Side-chain swaps in an antibody Fv modelled against an HPt domain protein

A single tyrosine stands among leucines, methionines and polar residues on a mostly helical face of the target, an HPt domain-containing protein from Marispirochaeta aestuarii. The binder is an antibody Fv, numbered sequentially along each chain, and its residues are always marked heavy or light. Every verdict on binding here comes from a computed assessment of a predicted structure, and nothing is measured.

Target sequence: METPFNQSMLQEIYEGDTDLFMELMEMVQNRVFDDMEEIRTLIRRNEHRQLRHKVHQTKSMLVSIAAGPSVSAAENLEAAVREGRDAEYSSLFSSLVFEIRALIAYYKEGNWRSHF

Starting Fv: VH: DVQLQESGPSLVKPSQTLSLTCSVTGDSVSSDGWSWIRKFPGNRLEYMGYVDKKGKTSYNPSLKSRISITRDTSKNQYYLDLNSVTTEDTATYYCANLRLYYWGQGTLVTVSA VL: DIVLTQSPATLSVTPGNSVSLSCRASQSVGVFLHWYQQKSHESPRLLIKFALALFSGIPSRFSGSGSGTDFTLSINSVETEDFGMYFCQQSYSKPPTFGGGTKLEIK

Computed backbone of the complex, before any changes:
């Protein structure tokens, strides 16, 4: 099972700057679950344009921290929204939440430092 | 509360060296990296360079060998020297920490004969 | 160097109305884009860091959006203290660079 962070991307983006990574992770931790609740509401209300925008914004934030599995889950949801595959929204959203929770738990353990 | 304060001459003649001091309070100069930034007439901002917590410097290539940034950890200050100035170096000069987003008040330096 | 292009150069607004300020990067900077306000005779004041994050102590009427090359600073219900210059700055590539600024002025 891959770690929640892409190690080569972490090295490329941050170049060993752990303080910068921690700042980005602080931003993510402070926003990401509110963003998930917003996505849940947008799915429930079937608000296609706003959902597409919010999923794309969430994906961009996850890319900035090199969160490979979470980015893949966000890409899957983004594609389903773009193509109107609304029967898949709930399942793909649950996968995204799962990956984000795994990401945050791994970060809090501190083992991410081995990638630097 | 981190505060940065620029000091130095407000008027410098062409071909001379512009020398400025930044006094830092509320943090140690040796614990972080510190930058010089200038704002030209017309509001264009230019990053000039930086000294890191180990004392290693990094400069904007546009300033090449004209610029020198140094520090004195015992005085909790860092410095800008800009050699061979011209009237195009007239600007408001700021000391700053771009990681923690602290800026000094800025000091206008006019280069004229 | 990464060029940041801000538009419009000047934006006139009546207090109470909302505005959006644009910053476009010459190449992707990810979310490594920051917004500052600078009033006359003051130092720059950080508003938004990493494209999206409201800085501590900044009113919630300010917000940021975008990533990559296209970024927006939004001010809901502009107040009189909001008039001044607004700059974007990228921290993705060395050297850090700044946009040319947008002047927000009273209509």
């Amino acid at each position: 099972m891959e770690t929640p962070f892409n190690q080569s991307m972490l090295q490329e983006i941050y170049e060993g700057d752990t303080d910068l990574f921690m700042e980005l992770m602080e931003m993510v931790q402070n926003r990401v679950f509110d963003d998930m609740e917003e996505i849940r509401t947008l799915i429930r209300r079937n608000e296609h344009r706003q959902l597409r925008h919010k999923v794309h914004q969430t994906k961009s934030m996850l890319v900035s921290i090199a969160a490979g599995p979470s980015v893949s889950a966000a890409e899957n949801l983004e594609a389903a929204v773009r193509e109107g595959r609304d029967a898949e929204y709930s399942s793909l959203f649950s996968s995204l939440v799962f990956e984000i929770r795994a990401l945050i738990a791994y970060y809090k353990e501190g083992n991410w430092r081995s990638h630097f | 509360d981190v505060q940065l304060q620029e000091s130095g001459p407000s008027l410098v003649k062409p071909s001379q060296t512009l020398s400025l001091t930044c006094s830092v309070t509320g943090d140690s100069v040796s614990s972080d990296g510190w930058s010089w930034i200038r704002k030209f007439p017309g509001n264009r901002l230019e990053y000039m360079g930086y000294v890191d917590k180990k004392g290693k410097t990094s400069y904007n290539p546009s300033l090449k060998s004209r610029i020198s940034i140094t520090r004195d950890t015992s005085k909790n200050q860092y410095y800008l020297d800009l050699n061979s100035v011209t009237t195009e170096d007239t600007a408001t000069y700021y000391c700053a920490n771009l990681r923690l987003y602290y800026w000094g008040q800025g000091t206008l330096v006019t280069v004229s004969a | 160097d990464i060029v940041l292009t801000q538009s419009p150069a000047t934006l006139s607004v009546t207090p109470g109305n909302s505005v959006s300020l644009s910053c476009r990067a010459s190449q992707s900077v990810g979310v490594f884009l920051h917004w500052y306000q600078q009033k006359s005779h003051e130092s720059p004041r950080l508003l938004i860091k990493f494209a999206l994050a409201l800085f501590s102590g900044i009113p919630s009427r300010f917000s940021g959006s975008g990533s990559g090359t296209d970024f927006t600073l939004s001010i809901n219900s502009v107040e009189t203290e909001d008039f001044g210059m607004y700059f974007c700055q990228q921290s993705y590539s060395k050297p850090p660079t700044f946009g040319g600024g947008t002047k927000l002025e009273i209509k």

In the starting model, light Phe32 in CDR-L1 rests on target Ile13, Tyr14, Leu20 and Leu24, and light Phe50 in CDR-L2 lies across target Leu20, Glu23, Leu24 and Met27. Light Leu52 meets target Arg31 and Gln57, light Ala53 touches target Met27, and light Ser67 hydrogen-bonds to target Ser60. Each mutant is made from and compared with the template, the best design so far, which is initially this Fv.

Heavy Ser30→Ala, in CDR-H1, is predicted to be neutral. Neither side chain holds a steady contact with the target, so the lost hydroxyl presumably has no partner there. The template is unchanged.

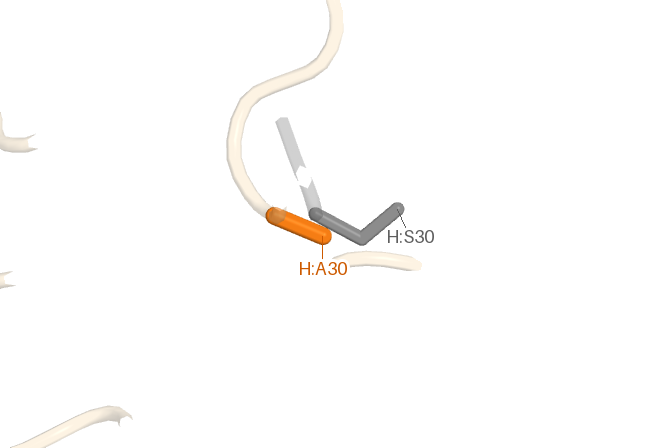
Heavy Ser30→Ala has no target residue near enough to draw; in the close-ups the old side chain is gray, the new one orange and target residues blue. Each close-up shows one of several predicted models, with close polar atoms joined by dashes; the description keeps to bonds found in a majority of the models.

With heavy Tyr101→Lys in CDR-H3, and light Val31→Ala and light Phe32→Tyr in CDR-L1, computed binding goes down sharply. In the template, heavy Tyr101 grazes target Glu23, light Val31 grazes target Leu24, Ser60 and Ser64, and light Phe32 covers the nonpolar patch around target Leu20. The mutant cannot be placed reliably, so its contacts are unknown. A hydroxyl may be costly to bury in that patch, but no single swap can be blamed, and none is kept.

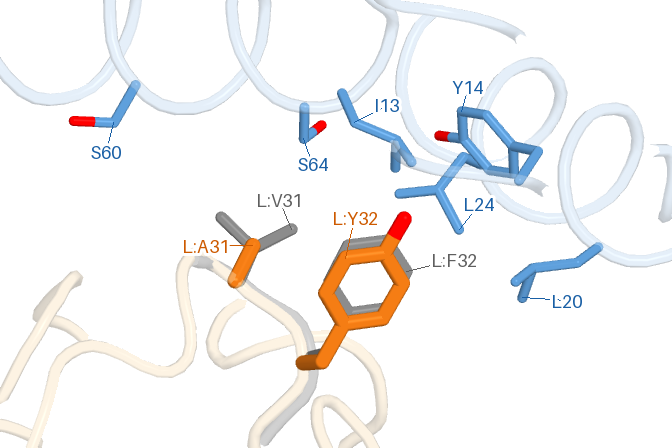
Light Phe32→Tyr and light Val31→Ala are laid onto the template's pose, with target Ile13, Tyr14, Leu20, Leu24, Ser60 and Ser64.

Heavy Lys54→Ser in CDR-H2, together with light Val31→Ile, is predicted to improve binding. Heavy position 54 has no lasting contact before or after. Where light Val31 only brushes the surface, isoleucine, one carbon larger, settles against target Ser60, Met61 and Ser64. A closer fit here is the likelier explanation, although the swaps are not tested apart. This mutant becomes the template.

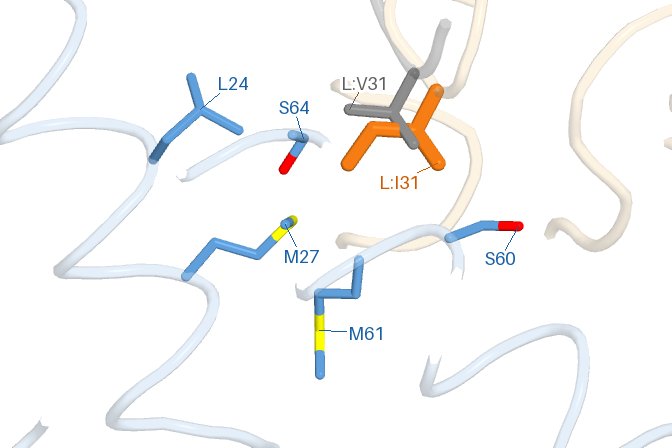
Light Val31→Ile is shown with target Leu24, Met27, Ser60, Met61 and Ser64.

On swapping light Gly30→Leu in CDR-L1, the modelled interface improves. Glycine has no side chain and no steady contact, whereas leucine reaches target Ile13, Val63 and Ser64. Light Ile31 also gains a backbone hydrogen bond to target Ser64, and light Phe32 recovers its starting contacts with target Tyr14 and Leu20. The leucine thus appears both to cover nonpolar surface and to seat the rest of the loop. It is carried forward.

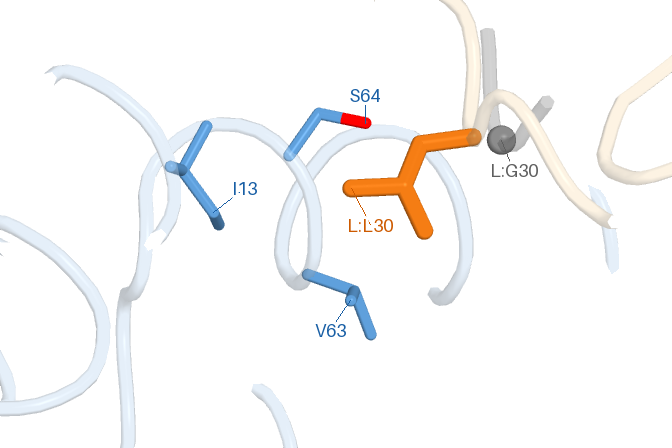
Light Gly30→Leu is shown with target Ile13, Val63 and Ser64.

A mutant combining heavy Asp32→Asn in CDR-H1, heavy Lys56→Ser in CDR-H2 and light Ser93→Arg in CDR-L3 is predicted to bind better. Both heavy positions stay out of steady contact. Light Arg93 hydrogen-bonds to the backbone of target Glu12, which the short serine does not reach. Elsewhere, heavy Arg99 gains a salt bridge with target Asp17 and leans on target Leu20. Arginine suits this acidic edge, but the gain cannot be assigned to one swap. All three enter the template.

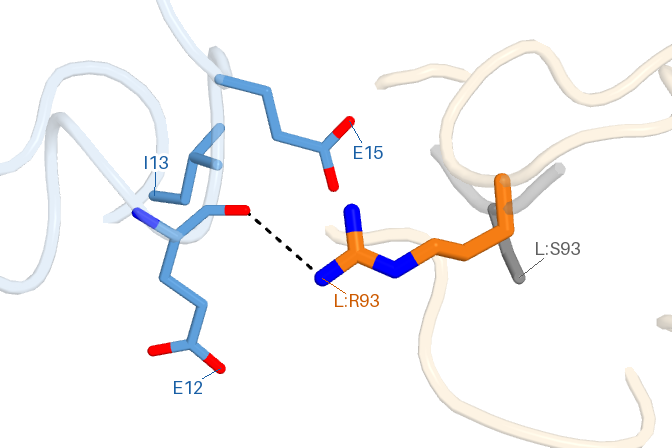
Light Ser93→Arg is shown with target Glu12, Ile13 and Glu15.

Light Leu52→Pro, in CDR-L2, is predicted to impair binding. The leucine lies against target Gln57, while proline meets target Arg31 instead, and light Phe50 loses touch with target Leu20. Proline's constrained backbone may reshape the loop enough to shift that nearby ring. The template keeps leucine.

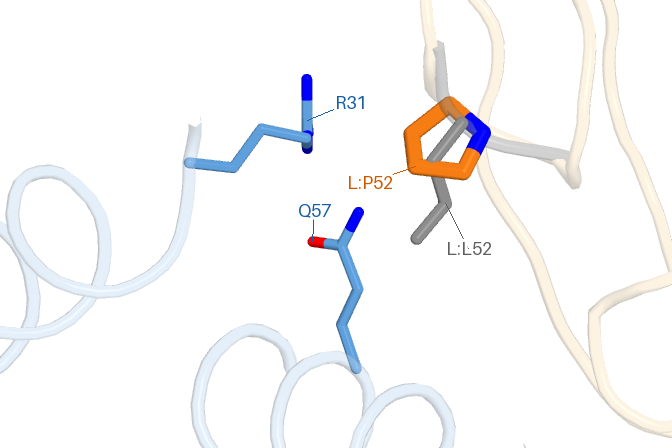
Light Leu52→Pro is shown with target Arg31 and Gln57.

The pair light Leu30→Tyr and light Phe32→Tyr is predicted to be strongly deleterious. Light Tyr30 hydrogen-bonds to target Glu12 and still touches Ile13, but gives up Ser64. Light Tyr32 bonds to the backbone of target Ile13 while losing Tyr14 and Leu24. Between them, light Ile31 loses target Leu24, Met61 and its hydrogen bond to Ser64, although light Leu52 picks up target Met61. The new polar bonds seem to come at the price of the loop's close fit, and both swaps are dropped.

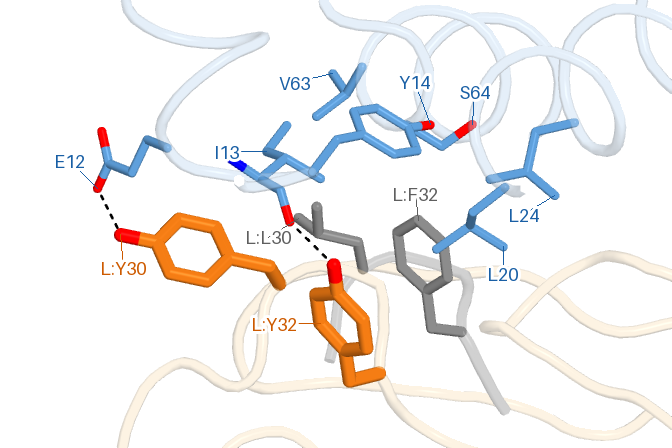
Light Phe32→Tyr and light Leu30→Tyr are shown with target Glu12, Ile13, Tyr14, Leu20, Leu24, Val63 and Ser64.

When light Leu30→Ala accompanies light Phe32→Trp, computed binding goes down. Alanine loses target Ile13 and only skims Ser60, Val63 and Ser64. Tryptophan keeps the phenylalanine's partners and adds a hydrogen bond to target Ser64, and light Leu52 and light Ser67 gain bonds to target Arg31 and His56, respectively. However, light Ile31 leaves target Leu24, and light Phe50 leaves target Leu20 and Glu23. The larger ring may crowd its neighbours, or the loss of leucine may account for the decline. The template stands.

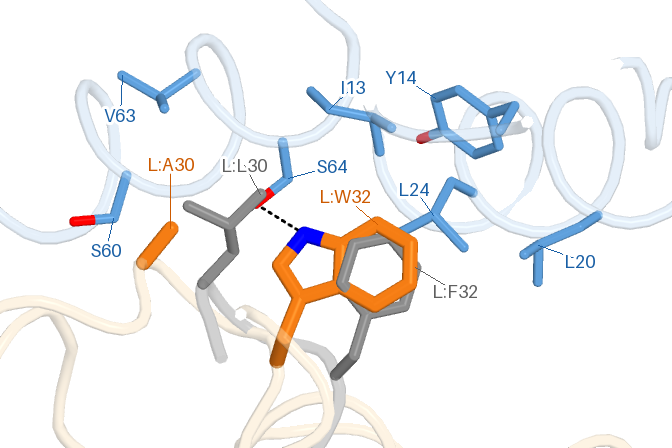
Light Phe32→Trp and light Leu30→Ala are shown with target Ile13, Tyr14, Leu20, Leu24, Ser60, Val63 and Ser64.

Light Phe32→Asn with light Phe50→Arg is predicted to bind far worse. The template's two rings share target Leu20 and Leu24, and without them no dependable binding geometry emerges. An amide and a charged side chain are probably poor cover for these leucines, even with target Glu23 nearby as a possible partner for arginine. Neither swap is retained.

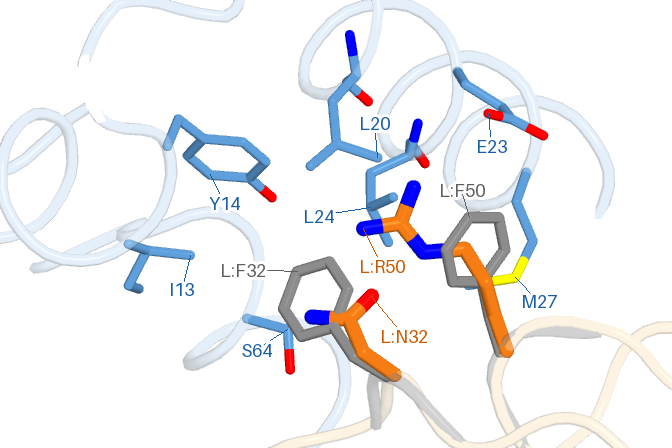
Light Phe50→Arg and light Phe32→Asn are laid onto the template's pose, with target Ile13, Tyr14, Leu20, Glu23, Leu24, Met27 and Ser64.

After light Arg93→Asn, computed binding stays about level. The hydrogen bond to the backbone of target Glu12 disappears, and asparagine forms no steady contact in its place. That peripheral bond therefore seems to matter little, and it probably does not explain the earlier gain from the three combined swaps. Arginine remains in the template.

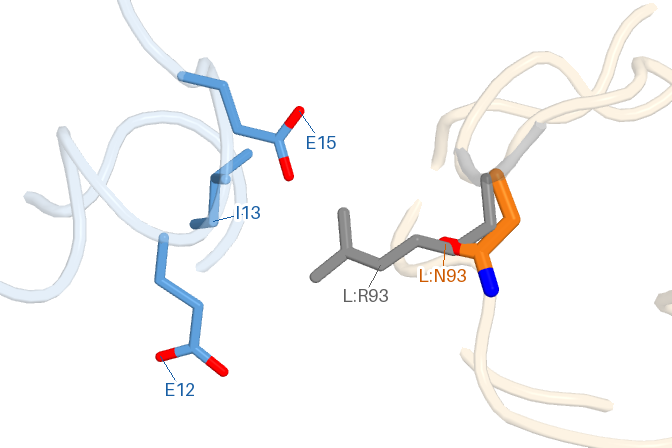
Light Arg93→Asn is shown with target Glu12, Ile13 and Glu15.

With light Leu30→Met, light Phe32→His and light Phe50→Tyr together, the modelled interface deteriorates severely. The Fv shifts on the target. Light Met30 trades target Ser64 for Glu12, light His32 exchanges the phenylalanine's packing for a hydrogen bond to the backbone of target Ile13, and light Tyr50 keeps target Leu20 and Leu24 but loses Glu23 and Met27. Light Ile31 slides from target Leu24 and Ser60 toward Ile13, and heavy Arg99 leaves target Leu20. More polar rings may fail to hold the nonpolar patch in register. The mutant is set aside.

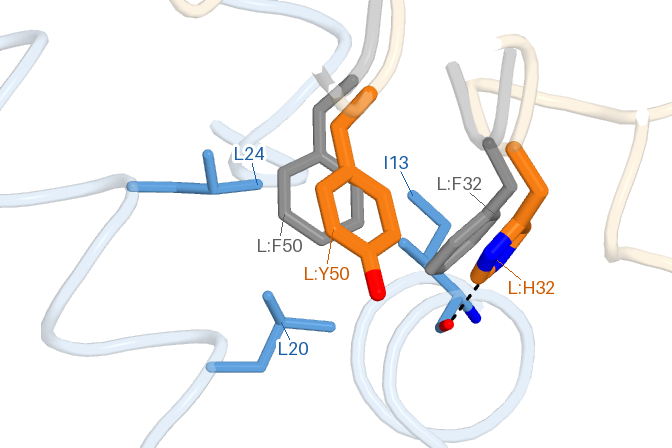
Light Phe32→His and light Phe50→Tyr are shown with target Ile13, Leu20 and Leu24, with the template laid onto the mutant's pose.

Light Lys49→His, in the framework just before CDR-L2, is predicted to be deleterious. Lysine forms a salt bridge with target Glu23, which histidine only brushes. Being shorter and mostly uncharged at neutral pH, histidine presumably lacks the reach and charge to pair with the carboxylate. Lysine stays.

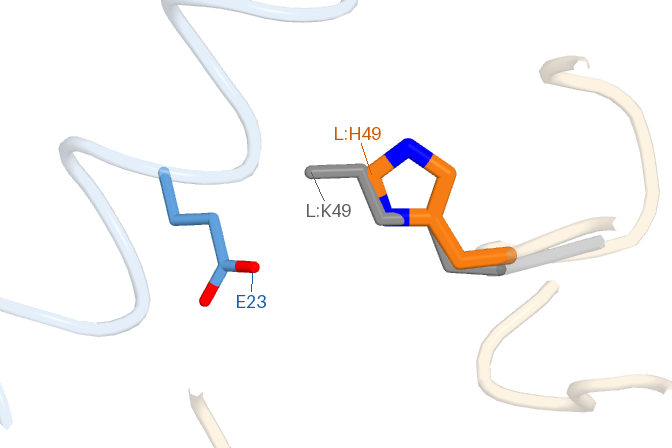
Light Lys49→His is shown with target Glu23.

Light Leu30→Asp and light Ile31→Phe, combined with light Tyr92→Glu in CDR-L3, are predicted to impair binding greatly. Light Leu30 and light Tyr92 both rest on target Ile13, and neither acidic replacement keeps any steady contact. Light Phe31 retains target Ser60 and Met61 but loses Leu24 and Ser64, including the backbone bond, and light Arg93 lets go of target Glu12. Carboxylates likely suit neither target Ile13 nor its acidic neighbours, and the ring may be too bulky for the isoleucine's place. The template is unaltered.

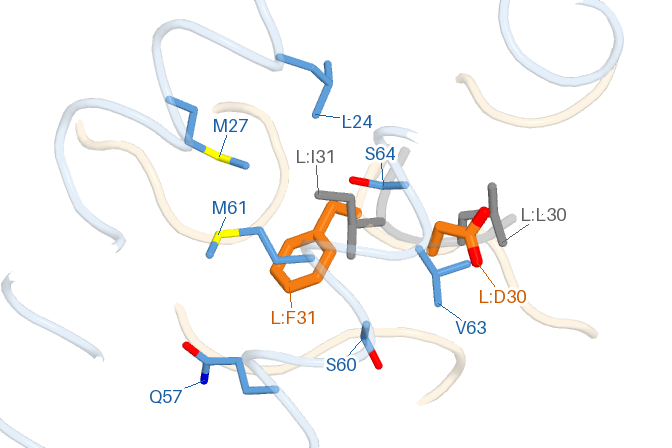
Light Ile31→Phe and light Leu30→Asp are shown with target Leu24, Met27, Gln57, Ser60, Met61, Val63 and Ser64.

For heavy Arg99→Phe in CDR-H3 with light Phe50→Leu, computed binding goes down steeply. Heavy Phe99 still touches target Leu20 but cannot form the salt bridge with Asp17. Light Leu50 keeps target Leu24 and Met27 while falling short of Leu20 and Glu23. Heavy Tyr101 gains contact with target Glu23, and light Arg93 loses its bond to target Glu12. Nonpolar character alone seems insufficient, with charge or ring breadth, or both, being missed. The swaps are discarded.

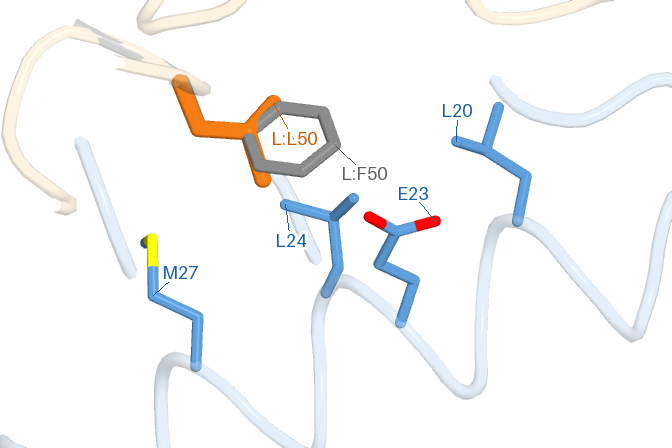
Light Phe50→Leu is shown with target Leu20, Glu23, Leu24 and Met27.

A mutant carrying heavy Arg99→Pro and light Arg93→Leu is predicted to bind worse. Neither new residue holds the target, so the links to target Asp17, Leu20 and Glu12 are lost, though heavy Tyr101 again settles on target Glu23. Since asparagine is tolerated at light position 93, the heavy swap is the likelier cause, through lost charge or an altered loop. The template is retained.

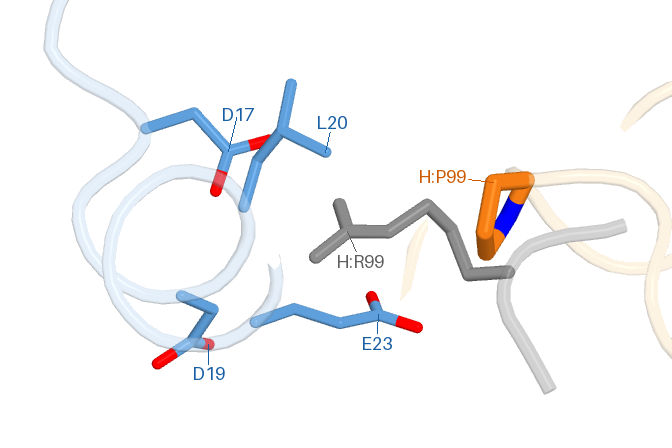
Heavy Arg99→Pro is shown with target Asp17, Asp19, Leu20 and Glu23.

The best design overall is the fifth mutant, which has a confidently modelled interface and is predicted to bind far better than the starting Fv. It carries heavy Asp32→Asn, heavy Lys54→Ser, heavy Lys56→Ser, light Gly30→Leu, light Val31→Ile and light Ser93→Arg.

Final Fv: VH: DVQLQESGPSLVKPSQTLSLTCSVTGDSVSSNGWSWIRKFPGNRLEYMGYVDKSGSTSYNPSLKSRISITRDTSKNQYYLDLNSVTTEDTATYYCANLRLYYWGQGTLVTVSA VL: DIVLTQSPATLSVTPGNSVSLSCRASQSVLIFLHWYQQKSHESPRLLIKFALALFSGIPSRFSGSGSGTDFTLSINSVETEDFGMYFCQQSYRKPPTFGGGTKLEIK

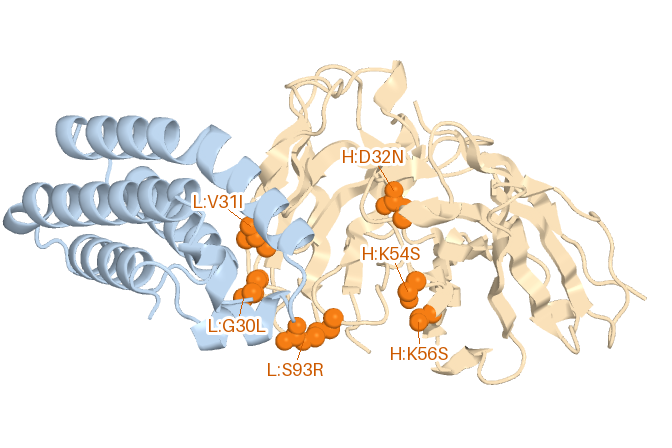
The whole final complex is shown with the target pale blue, the binder pale orange and the side chains that differ from the start as orange spheres.

For this target, the predictions favor close nonpolar packing from the light chain. Light Phe32 and light Phe50 cover the patch formed by target Ile13, Tyr14, Leu20, Leu24 and Met27. Every mutant replacing either ring is predicted to bind worse, though always with other swaps present. Medium aliphatic side chains complete the fit, with light Leu30 joining light Tyr92 on target Ile13, light Ile31 against target Leu24, Ser60, Met61 and Ser64, and light Leu52 on target Gln57.

At the acidic rim, the models favor long, positively charged side chains: light Lys49 for target Glu23 and, less directly shown, heavy Arg99 for target Asp17. Heavy Lys53 also pairs with target Asp19 and heavy Tyr101 hydrogen-bonds to target Glu23, although neither is tested alone. Heavy position 30 and light position 93 appear tolerant. The predictions argue against polar groups on the central patch, acids beside target Ile13, proline at light position 52, and hydrogen bonds gained at the expense of packing.